# Design review: a nanobody against a Kribbella DUF2188 protein

An aspartate stands out on a helix of the DUF2188 domain-containing protein from Kribbella, a negative charge beside a patch rich in alanine, valine, leucine and isoleucine. This is the site faced by the 119-residue nanobody reviewed here. Every structure and binding outcome below is computed rather than measured.

Target sequence: MADPVELTVVQVRDGDRWRGVAVIDGRNYPDRASFDQAVMDAFDTLAELRIPSQLATRDVTATEPPSQLPAWYDYRKTLAPKGAGETE

Starting nanobody: EVQLVESGGGVVQPGGSLRLSCAASGSISNVFFVAWYRQAPGKQRELVALILGEDYAPSADSVKGRFTISRVNAKDTVYLQMNSLRPEDTALYYCYMKLEEGPSNTDYWGQGTLVTVSS

A model of the two together, with the target as the first chain:
Amino acid sequence: MADPVELTVVQVRDGDRWRGVAVIDGRNYPDRASFDQAVMDAFDTLAELRIPSQLATRDVTATEPPSQLPAWYDYRKTLAPKGAGETE
Amino acid sequence: EVQLVESGGGVVQPGGSLRLSCAASGSISNVFFVAWYRQAPGKQRELVALILGEDYAPSADSVKGRFTISRVNAKDTVYLQMNSLRPEDTALYYCYMKLEEGPSNTDYWGQGTLVTVSS
């Protein structure tokens, strides 16, 4: 069984809102390990700068168009999580 | 293969300014992550500033308000504007890039450019 392909939006705290700042799309990576490393690198470098951040992850299909960040976000509408989960 | 070339280092007096440049040789597109690190003698390398995604460009608390990372429209060159320089900013400054695309995602480091802040 092939590993699931995922897309992760990196979000940072911006005042009282969460702002999406990067899309890490698993379709652009040759394997799951390299995708996981990219997600970890983004999260770890934000943590090194002491920037509160979170990840919003979902499955993505090969036929879906490339994801884009909008010019601004309603941070209260996050990406649908893979499976059941709660955000703060 | 991509090579990063830093420039703009030098000797400057306290309170002065420098702008470091990091140019990528070869064709790059989809740069996921760009950073400037520095390493002072006897200290561990530390992250100074970062561009993540398109426009998010935070900097470390130690340099906040003084250093600004930026990228031009062509996305081949990344800058670090360093203002109000202090002796403790003396270090070897390294550019780092991680590319998102291709048969392997690889990390690229520059060789470093020396910044010396002294009177």
């Amino acid at each position: 069984m092939a590993d699931p392909v995922e897309l992760t939006v990196v979000q940072v705290r911006d005042g009282d809102r969460w702002r999406g700042v990067a899309v890490i799309d698993g379709r652009n990576y040759p394997d799951r390990a390299s995708f996981d490393q990219a997600v970890m690198d983004a999260f770890d470098t934000l943590a090194e700068l002491r920037i509160p951040s979170q990840l919003a992850t979902r499955d993505v299909t090969a036929t879906e168009p490339p994801s884009q960040l909008p010019a601004w976000y309603d941070y209260r509408k996050t990406l649908a999580p893979k499976g059941a989960g709660e955000t703060e | 293969e991509v090579q990063l070339v830093e420039s703009g280092g030098g000797v400057v007096q306290p309170g002065g300014s420098l702008r470091l440049s990091c140019a990528a040789s070869g064709s790059i597109s989809n740069v996921f992550f760009v950073a400037w690190y520095r390493q002072a003698p006897g200290k561990q390398r530390e992250l100074v500033a970062l561009i993540l995604g398109e426009d998010y460009a935070p900097s470390a608390d130690s340099v906040k308000g003084r250093f600004t990372i930026s990228r031009v429209n062509a996305k081949d060159t990344v800058y670090l504007q360093m203002n109000s320089l202090r002796p403790e900013d003396t270090a070897l400054y390294y550019c780092y890039m991680k590319l998102e695309e291709g048969p392997s995602n690889t990390d690229y480091w520059g060789q470093g450019t020396l910044v010396t802040v002294s009177s």

Numbering is sequential along each chain and follows no antibody scheme. In the starting model, binder Lys98 forms a salt bridge with that aspartate, target Asp41. Binder Phe32, Phe33, Leu47, Leu50 and Pro58 line the same helix. Binder Leu52 and Tyr56 reach between helix and strands, while Glu100 and Asn105 in CDR3 rest against target Tyr29. Each variant is made from the best design so far, the incumbent, and compared with it.

## 1. P58E+N105S

Taken as a whole, the P58E+N105S variant may well bind far less tightly than the starting design. Binder Pro58 originally lies against target Leu49 and Ile51, and binder Asn105 against target Tyr29, but the variant cannot be placed reliably. A carboxylate beside two aliphatic side chains is a plausible cause, though neither mutation is isolated.

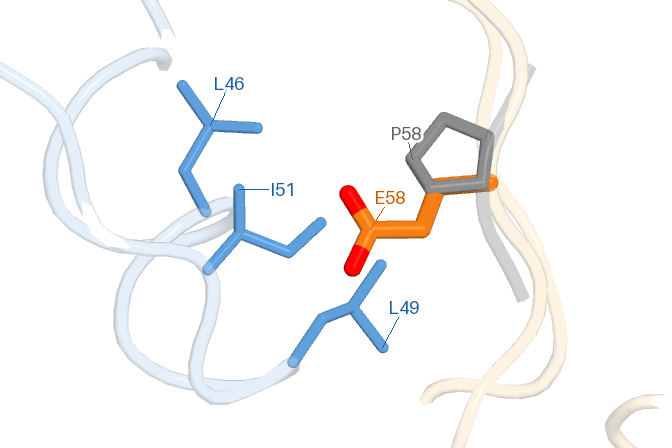
P58E overlaid on the earlier pose near target Leu46, Leu49 and Ile51, with the old side chain gray, the new one orange and target residues blue. Here and below, any dashes link polar atoms that lie close in one sampled model; the text goes by what most predictions agree on, which may be fewer bonds.

## 2. G53S+Y56P+S104L

Introducing G53S+Y56P+S104L is predicted to lower binding sharply, leaving no dependable pose. In the incumbent, Gly53 and Ser104 only graze the target, whereas Tyr56 nestles among target Val12, Val21, Leu46 and Ile51. Proline removes that aromatic surface and constrains the CDR2 backbone, making it the likeliest culprit.

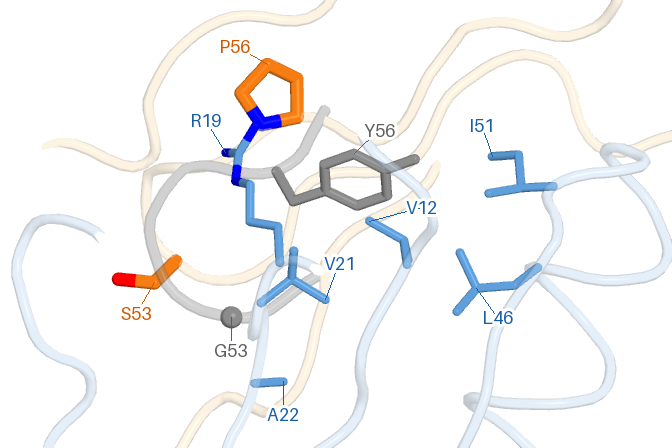
Y56P and G53S overlaid on the earlier pose near target Val12, Val21, Ala22, Leu46 and Ile51.

## 3. F32M

By the model's reckoning, the F32M variant is a stronger binder than the incumbent. This CDR1 position keeps target Ile24 and exchanges target Ala42 for Ala38. Binder Leu50 gains target Leu46, although binder Leu47 loses its backbone hydrogen bond to target Glu48. A flexible hydrophobic chain may fit here better than a rigid ring. F32M is carried forward.

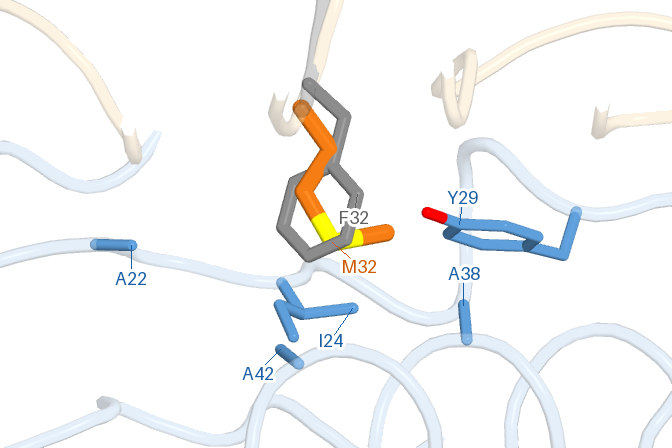
F32M with target Ile24, Ala38 and Ala42.

## 4. Y56R+E101L

Introduced into this binder, Y56R+E101L is a large predicted setback, and no convincing complex emerges. Binder Glu101 has only a glancing contact with target Asn28 to lose. Suspicion therefore falls on binder Arg56, which would bring a charge into the hydrophobic patch that tyrosine covers.

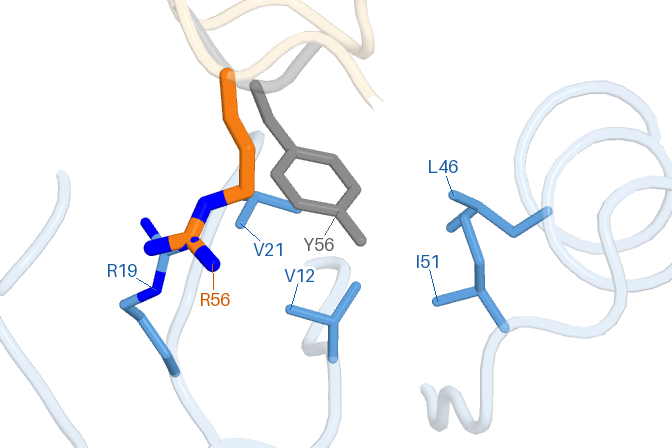
Y56R overlaid on the earlier pose near target Val12, Val21, Leu46 and Ile51.

## 5. M32N+P58I+T106I

The M32N+P58I+T106I variant may well bind less tightly than the incumbent, and its modelled pose differs. Where binder Met32 meets target Ile24 and Ala38, asparagine merely brushes target Pro70 and Ala71. Binder Ile58 retains target Leu49 and Ile51, and binder position 106 has no stable contact either way. Losing a hydrophobic anchor in CDR1 could explain the move.

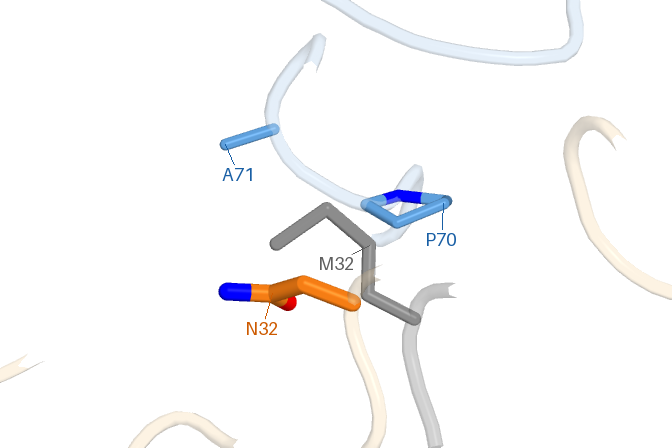
M32N near target Pro70 and Ala71, with the old binder overlaid on the new pose.

## 6. Y56D+S59R

Introducing Y56D+S59R is expected to lower binding greatly, and the nanobody's placement becomes uncertain. Binder Ser59 only skims target Leu49, so the loss of binder Tyr56 again looks more important. Aspartate is too short to replace the ring and costly to strip of water.

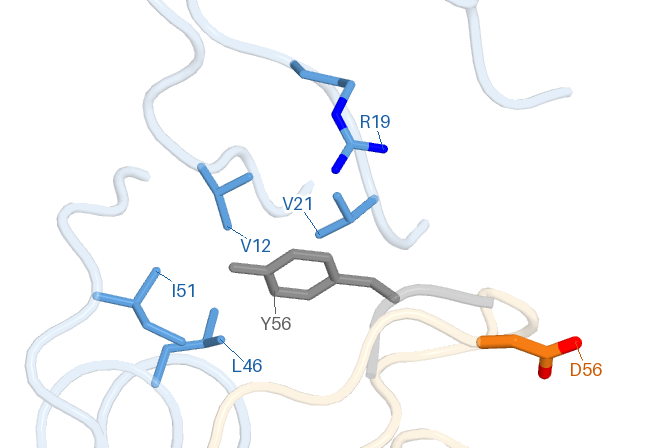
Y56D overlaid on the earlier pose near target Val12, Val21, Leu46 and Ile51.

## 7. P103V

By the model's reckoning, the P103V variant is about as good a binder as the incumbent. Neither proline nor valine at this CDR3 position holds a lasting contact with the target, which fits the result. The mutation is not kept.

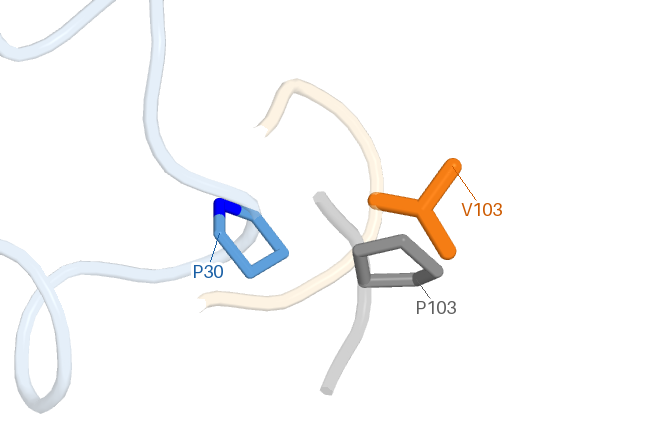
P103V with target Pro30.

## 8. F33Y

Introduced into this binder, F33Y is a setback for predicted binding. Binder Phe33 lies across target Asp41, Ala42 and Thr45, while tyrosine keeps only Thr45 and hydrogen-bonds to it. New polar links form to target Arg19 and Tyr29, but binder Met32 loses target Ile24 and binder Leu47 loses target Thr45. Accommodating the hydroxyl seems to cost more in packing than those bonds repay.

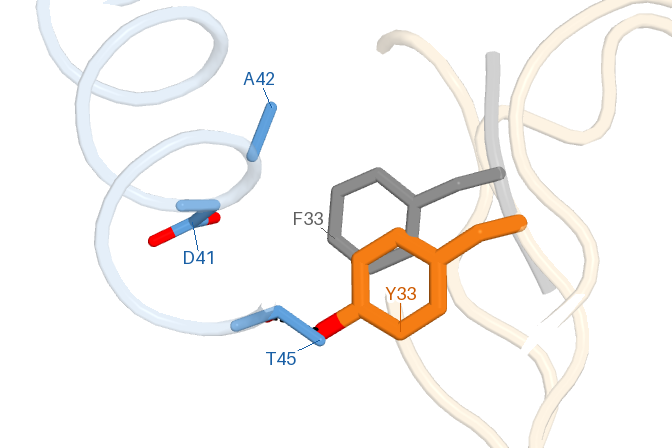
F33Y with target Asp41, Ala42 and Thr45.

## 9. S59G+E100Q+P103D

Taken together, S59G+E100Q+P103D may well loosen binding severely, and the prediction settles on no trustworthy pose. In the incumbent, Glu100 hydrogen-bonds to target Asn28 and leans on target Tyr29, while binder Ser59 and Pro103 contribute little contact. Glutamine can also form hydrogen bonds, so the contacts do not explain a loss this large.

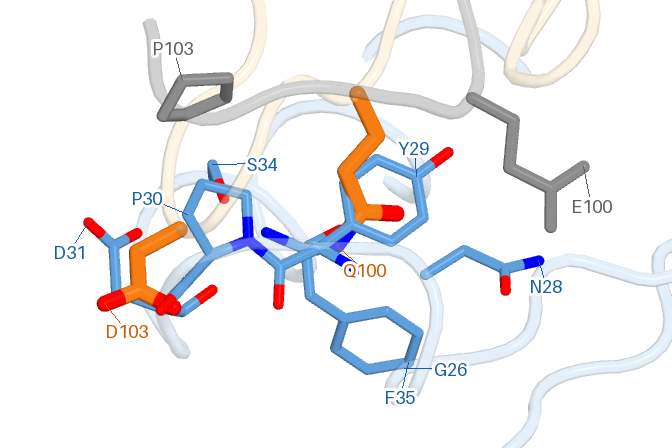
E100Q and P103D overlaid on the earlier pose near target Asn28, Tyr29 and Pro30.

## 10. F33R+L50I+T106V

Introducing F33R+L50I+T106V is predicted to lower binding steeply, with no reliable pose remaining. Binder Phe33 and Leu50 both press on the helix in the incumbent, the leucine at target Thr45, Leu46 and Leu49. A new charge at one position or β-branching at the other could spoil that fit, but their effects cannot be separated.

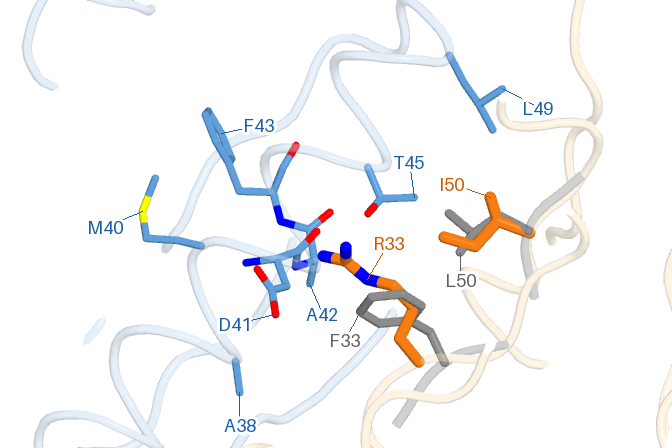
F33R and L50I overlaid on the earlier pose near target Asp41, Ala42, Thr45 and Leu49.

## 11. L52G+E100Y+T106G

By the model's reckoning, the L52G+E100Y+T106G variant roughly matches the incumbent. Removing the side chain of binder Leu52 gives up packing against target Val21, Ala22 and Leu46. Binder Tyr100, however, spreads over target Val23, Ile24 and Tyr29 and hydrogen-bonds to the Val23 backbone. The pose shifts, adding hydrogen bonds to target Glu48 and Val21 while shedding some helix packing. Gains and losses appear to cancel, and the incumbent stays.

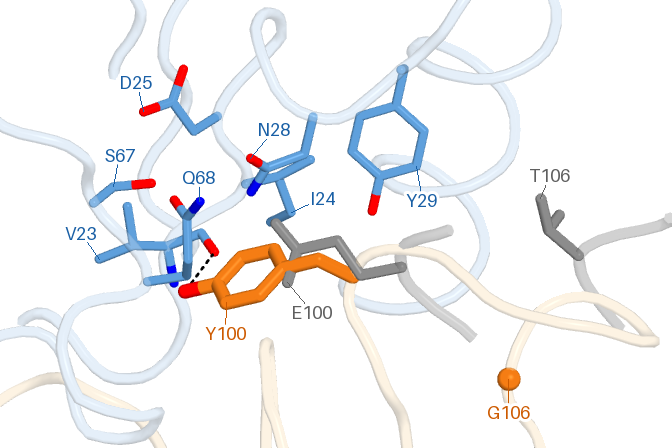
E100Y and T106G with target Val23, Ile24, Asn28 and Tyr29.

## 12. P58A+E100D

Introduced into this binder, P58A+E100D is an improvement for predicted binding. Binder Ala58 touches target Leu49 and Ile51 more lightly than proline does, and binder Asp100 hydrogen-bonds to target Tyr29 instead of Asn28. Salt bridges appear from binder Asp55 to target Arg19 and from binder Asp61 to target Arg50. Binder Leu47 regains its backbone bond, though binder Leu50 loses target Leu46. The smaller side chains may let the nanobody seat better. Both mutations are carried forward.

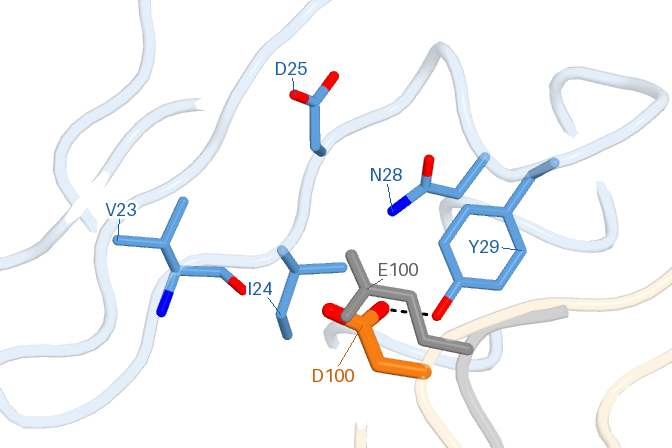
E100D with target Val23, Asn28 and Tyr29.

## 13. A58S+D100E+P103I

As modelled, the A58S+D100E+P103I variant may well bind less tightly than the incumbent. Binder Ser58 stays at the fringe of target Leu49 and Ile51, and binder Ile103 loses a faint contact with target Pro30. Binder Glu100 moves its hydrogen bond from target Tyr29 back to Asn28. That reversal may contribute, despite a new contact between binder Leu52 and target Val10.

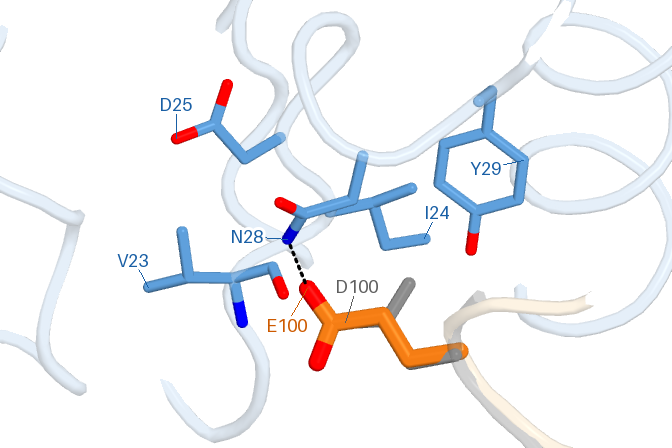
D100E with target Val23, Asn28 and Tyr29.

## 14. G53L+E101T+P103D

Introducing G53L+E101T+P103D is expected to leave binding about intact. Unlike glycine, binder Leu53 covers target Val21, Ala22, Val23 and Leu69 and pairs its backbone with that of Val21. Binder Thr101 adds a backbone hydrogen bond to target Tyr29, while binder Asp103 stays peripheral. Binder Met32, Leu47 and Leu52 each lose a contact, perhaps offsetting the gains. None of these mutations is kept.

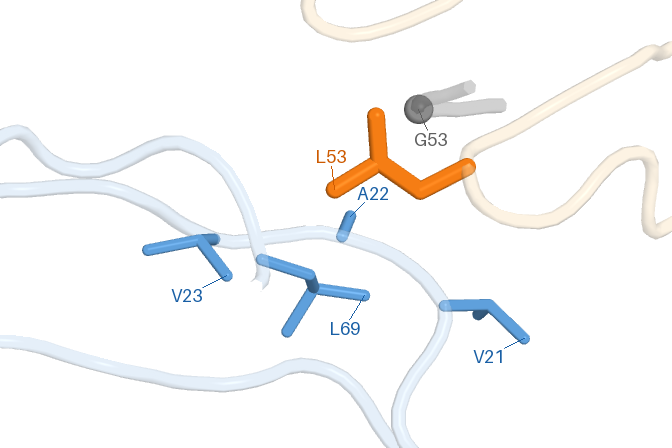
G53L with target Val21, Ala22, Val23 and Leu69.

## 15. F33I+K98R+D100N

By the model's reckoning, the F33I+K98R+D100N variant binds more strongly than the incumbent. Binder Ile33 keeps only target Asp41 among phenylalanine's partners, and binder Arg98 preserves the salt bridge to that aspartate. Binder Asn100 holds target Tyr29 and adds a hydrogen bond to the target's Val23 backbone, plausibly because an amide can donate where a carboxylate cannot. Binder Met32 gains target Ala42 and binder Glu101 gains a backbone bond to target Tyr29, while the bridge to target Arg50 is lost. All three mutations are carried forward and share the credit.

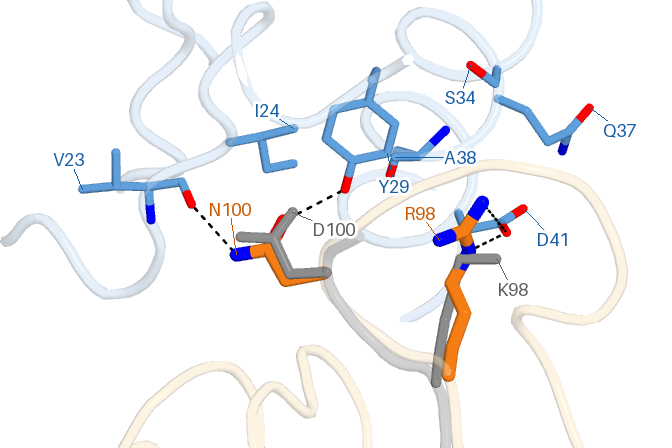
K98R and D100N with target Val23, Tyr29, Ala38 and Asp41.

## 16. N100E+E101S+P103R

Introduced into this binder, N100E+E101S+P103R is a predicted setback. Binder Glu100 trades the hydrogen bonds to target Val23 and Tyr29 for one to target Asn28. Binder Ser101 lacks the backbone bond to target Tyr29, and binder Arg103 finds no steady partner. The thinner hydrogen-bond network probably accounts for the decline, and the incumbent stands.

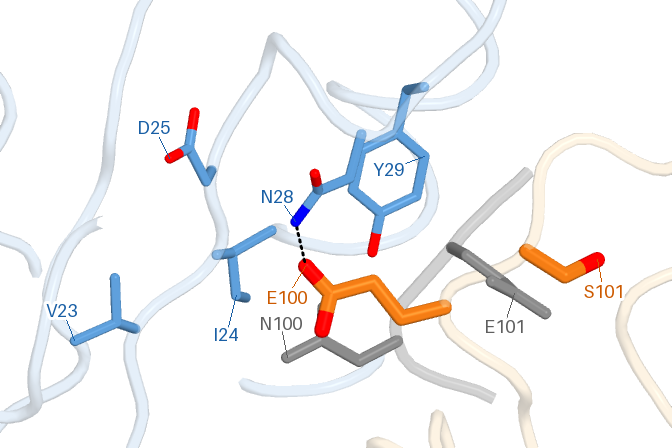
N100E and E101S with target Val23, Asn28 and Tyr29.

## What this target wants

The best design is variant 15, which carries F32M+F33I+P58A+K98R+E100N relative to the start. It is predicted to bind far better than the starting nanobody, through a confidently modelled interface.

Final nanobody: EVQLVESGGGVVQPGGSLRLSCAASGSISNVMIVAWYRQAPGKQRELVALILGEDYAASADSVKGRFTISRVNAKDTVYLQMNSLRPEDTALYYCYMRLNEGPSNTDYWGQGTLVTVSS

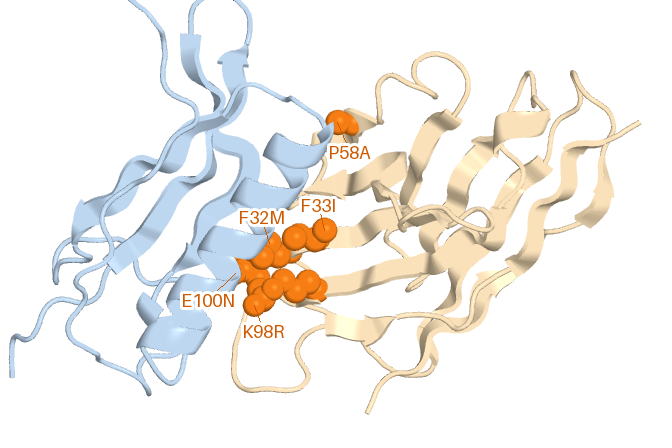
The whole final complex, with the target pale blue, the binder pale orange and side chains that differ from the start as orange spheres.

The predictions favor a hydrophobic center. Binder Tyr56 covers target Val12, Val21, Leu46 and Ile51, flanked by binder Leu47, Leu50 and Leu52, although Leu52 can go when other changes accompany it. Binder position 32 suits a flexible methionine against target Ile24, Ala38 and Ala42. Binder position 33 accepts phenylalanine or isoleucine, and position 58 accepts alanine or proline.

Around that center, they favor well-placed polar groups: arginine or lysine at binder position 98 for target Asp41, binder Asp55 for target Arg19, and asparagine at binder position 100 for target Tyr29 and the Val23 backbone.

They disfavor tyrosine at binder position 33. On the less direct evidence of combined mutations, they also argue against proline or a charge at binder position 56, asparagine at 32, arginine at 33, glutamate at 58 and a return to glutamate at 100.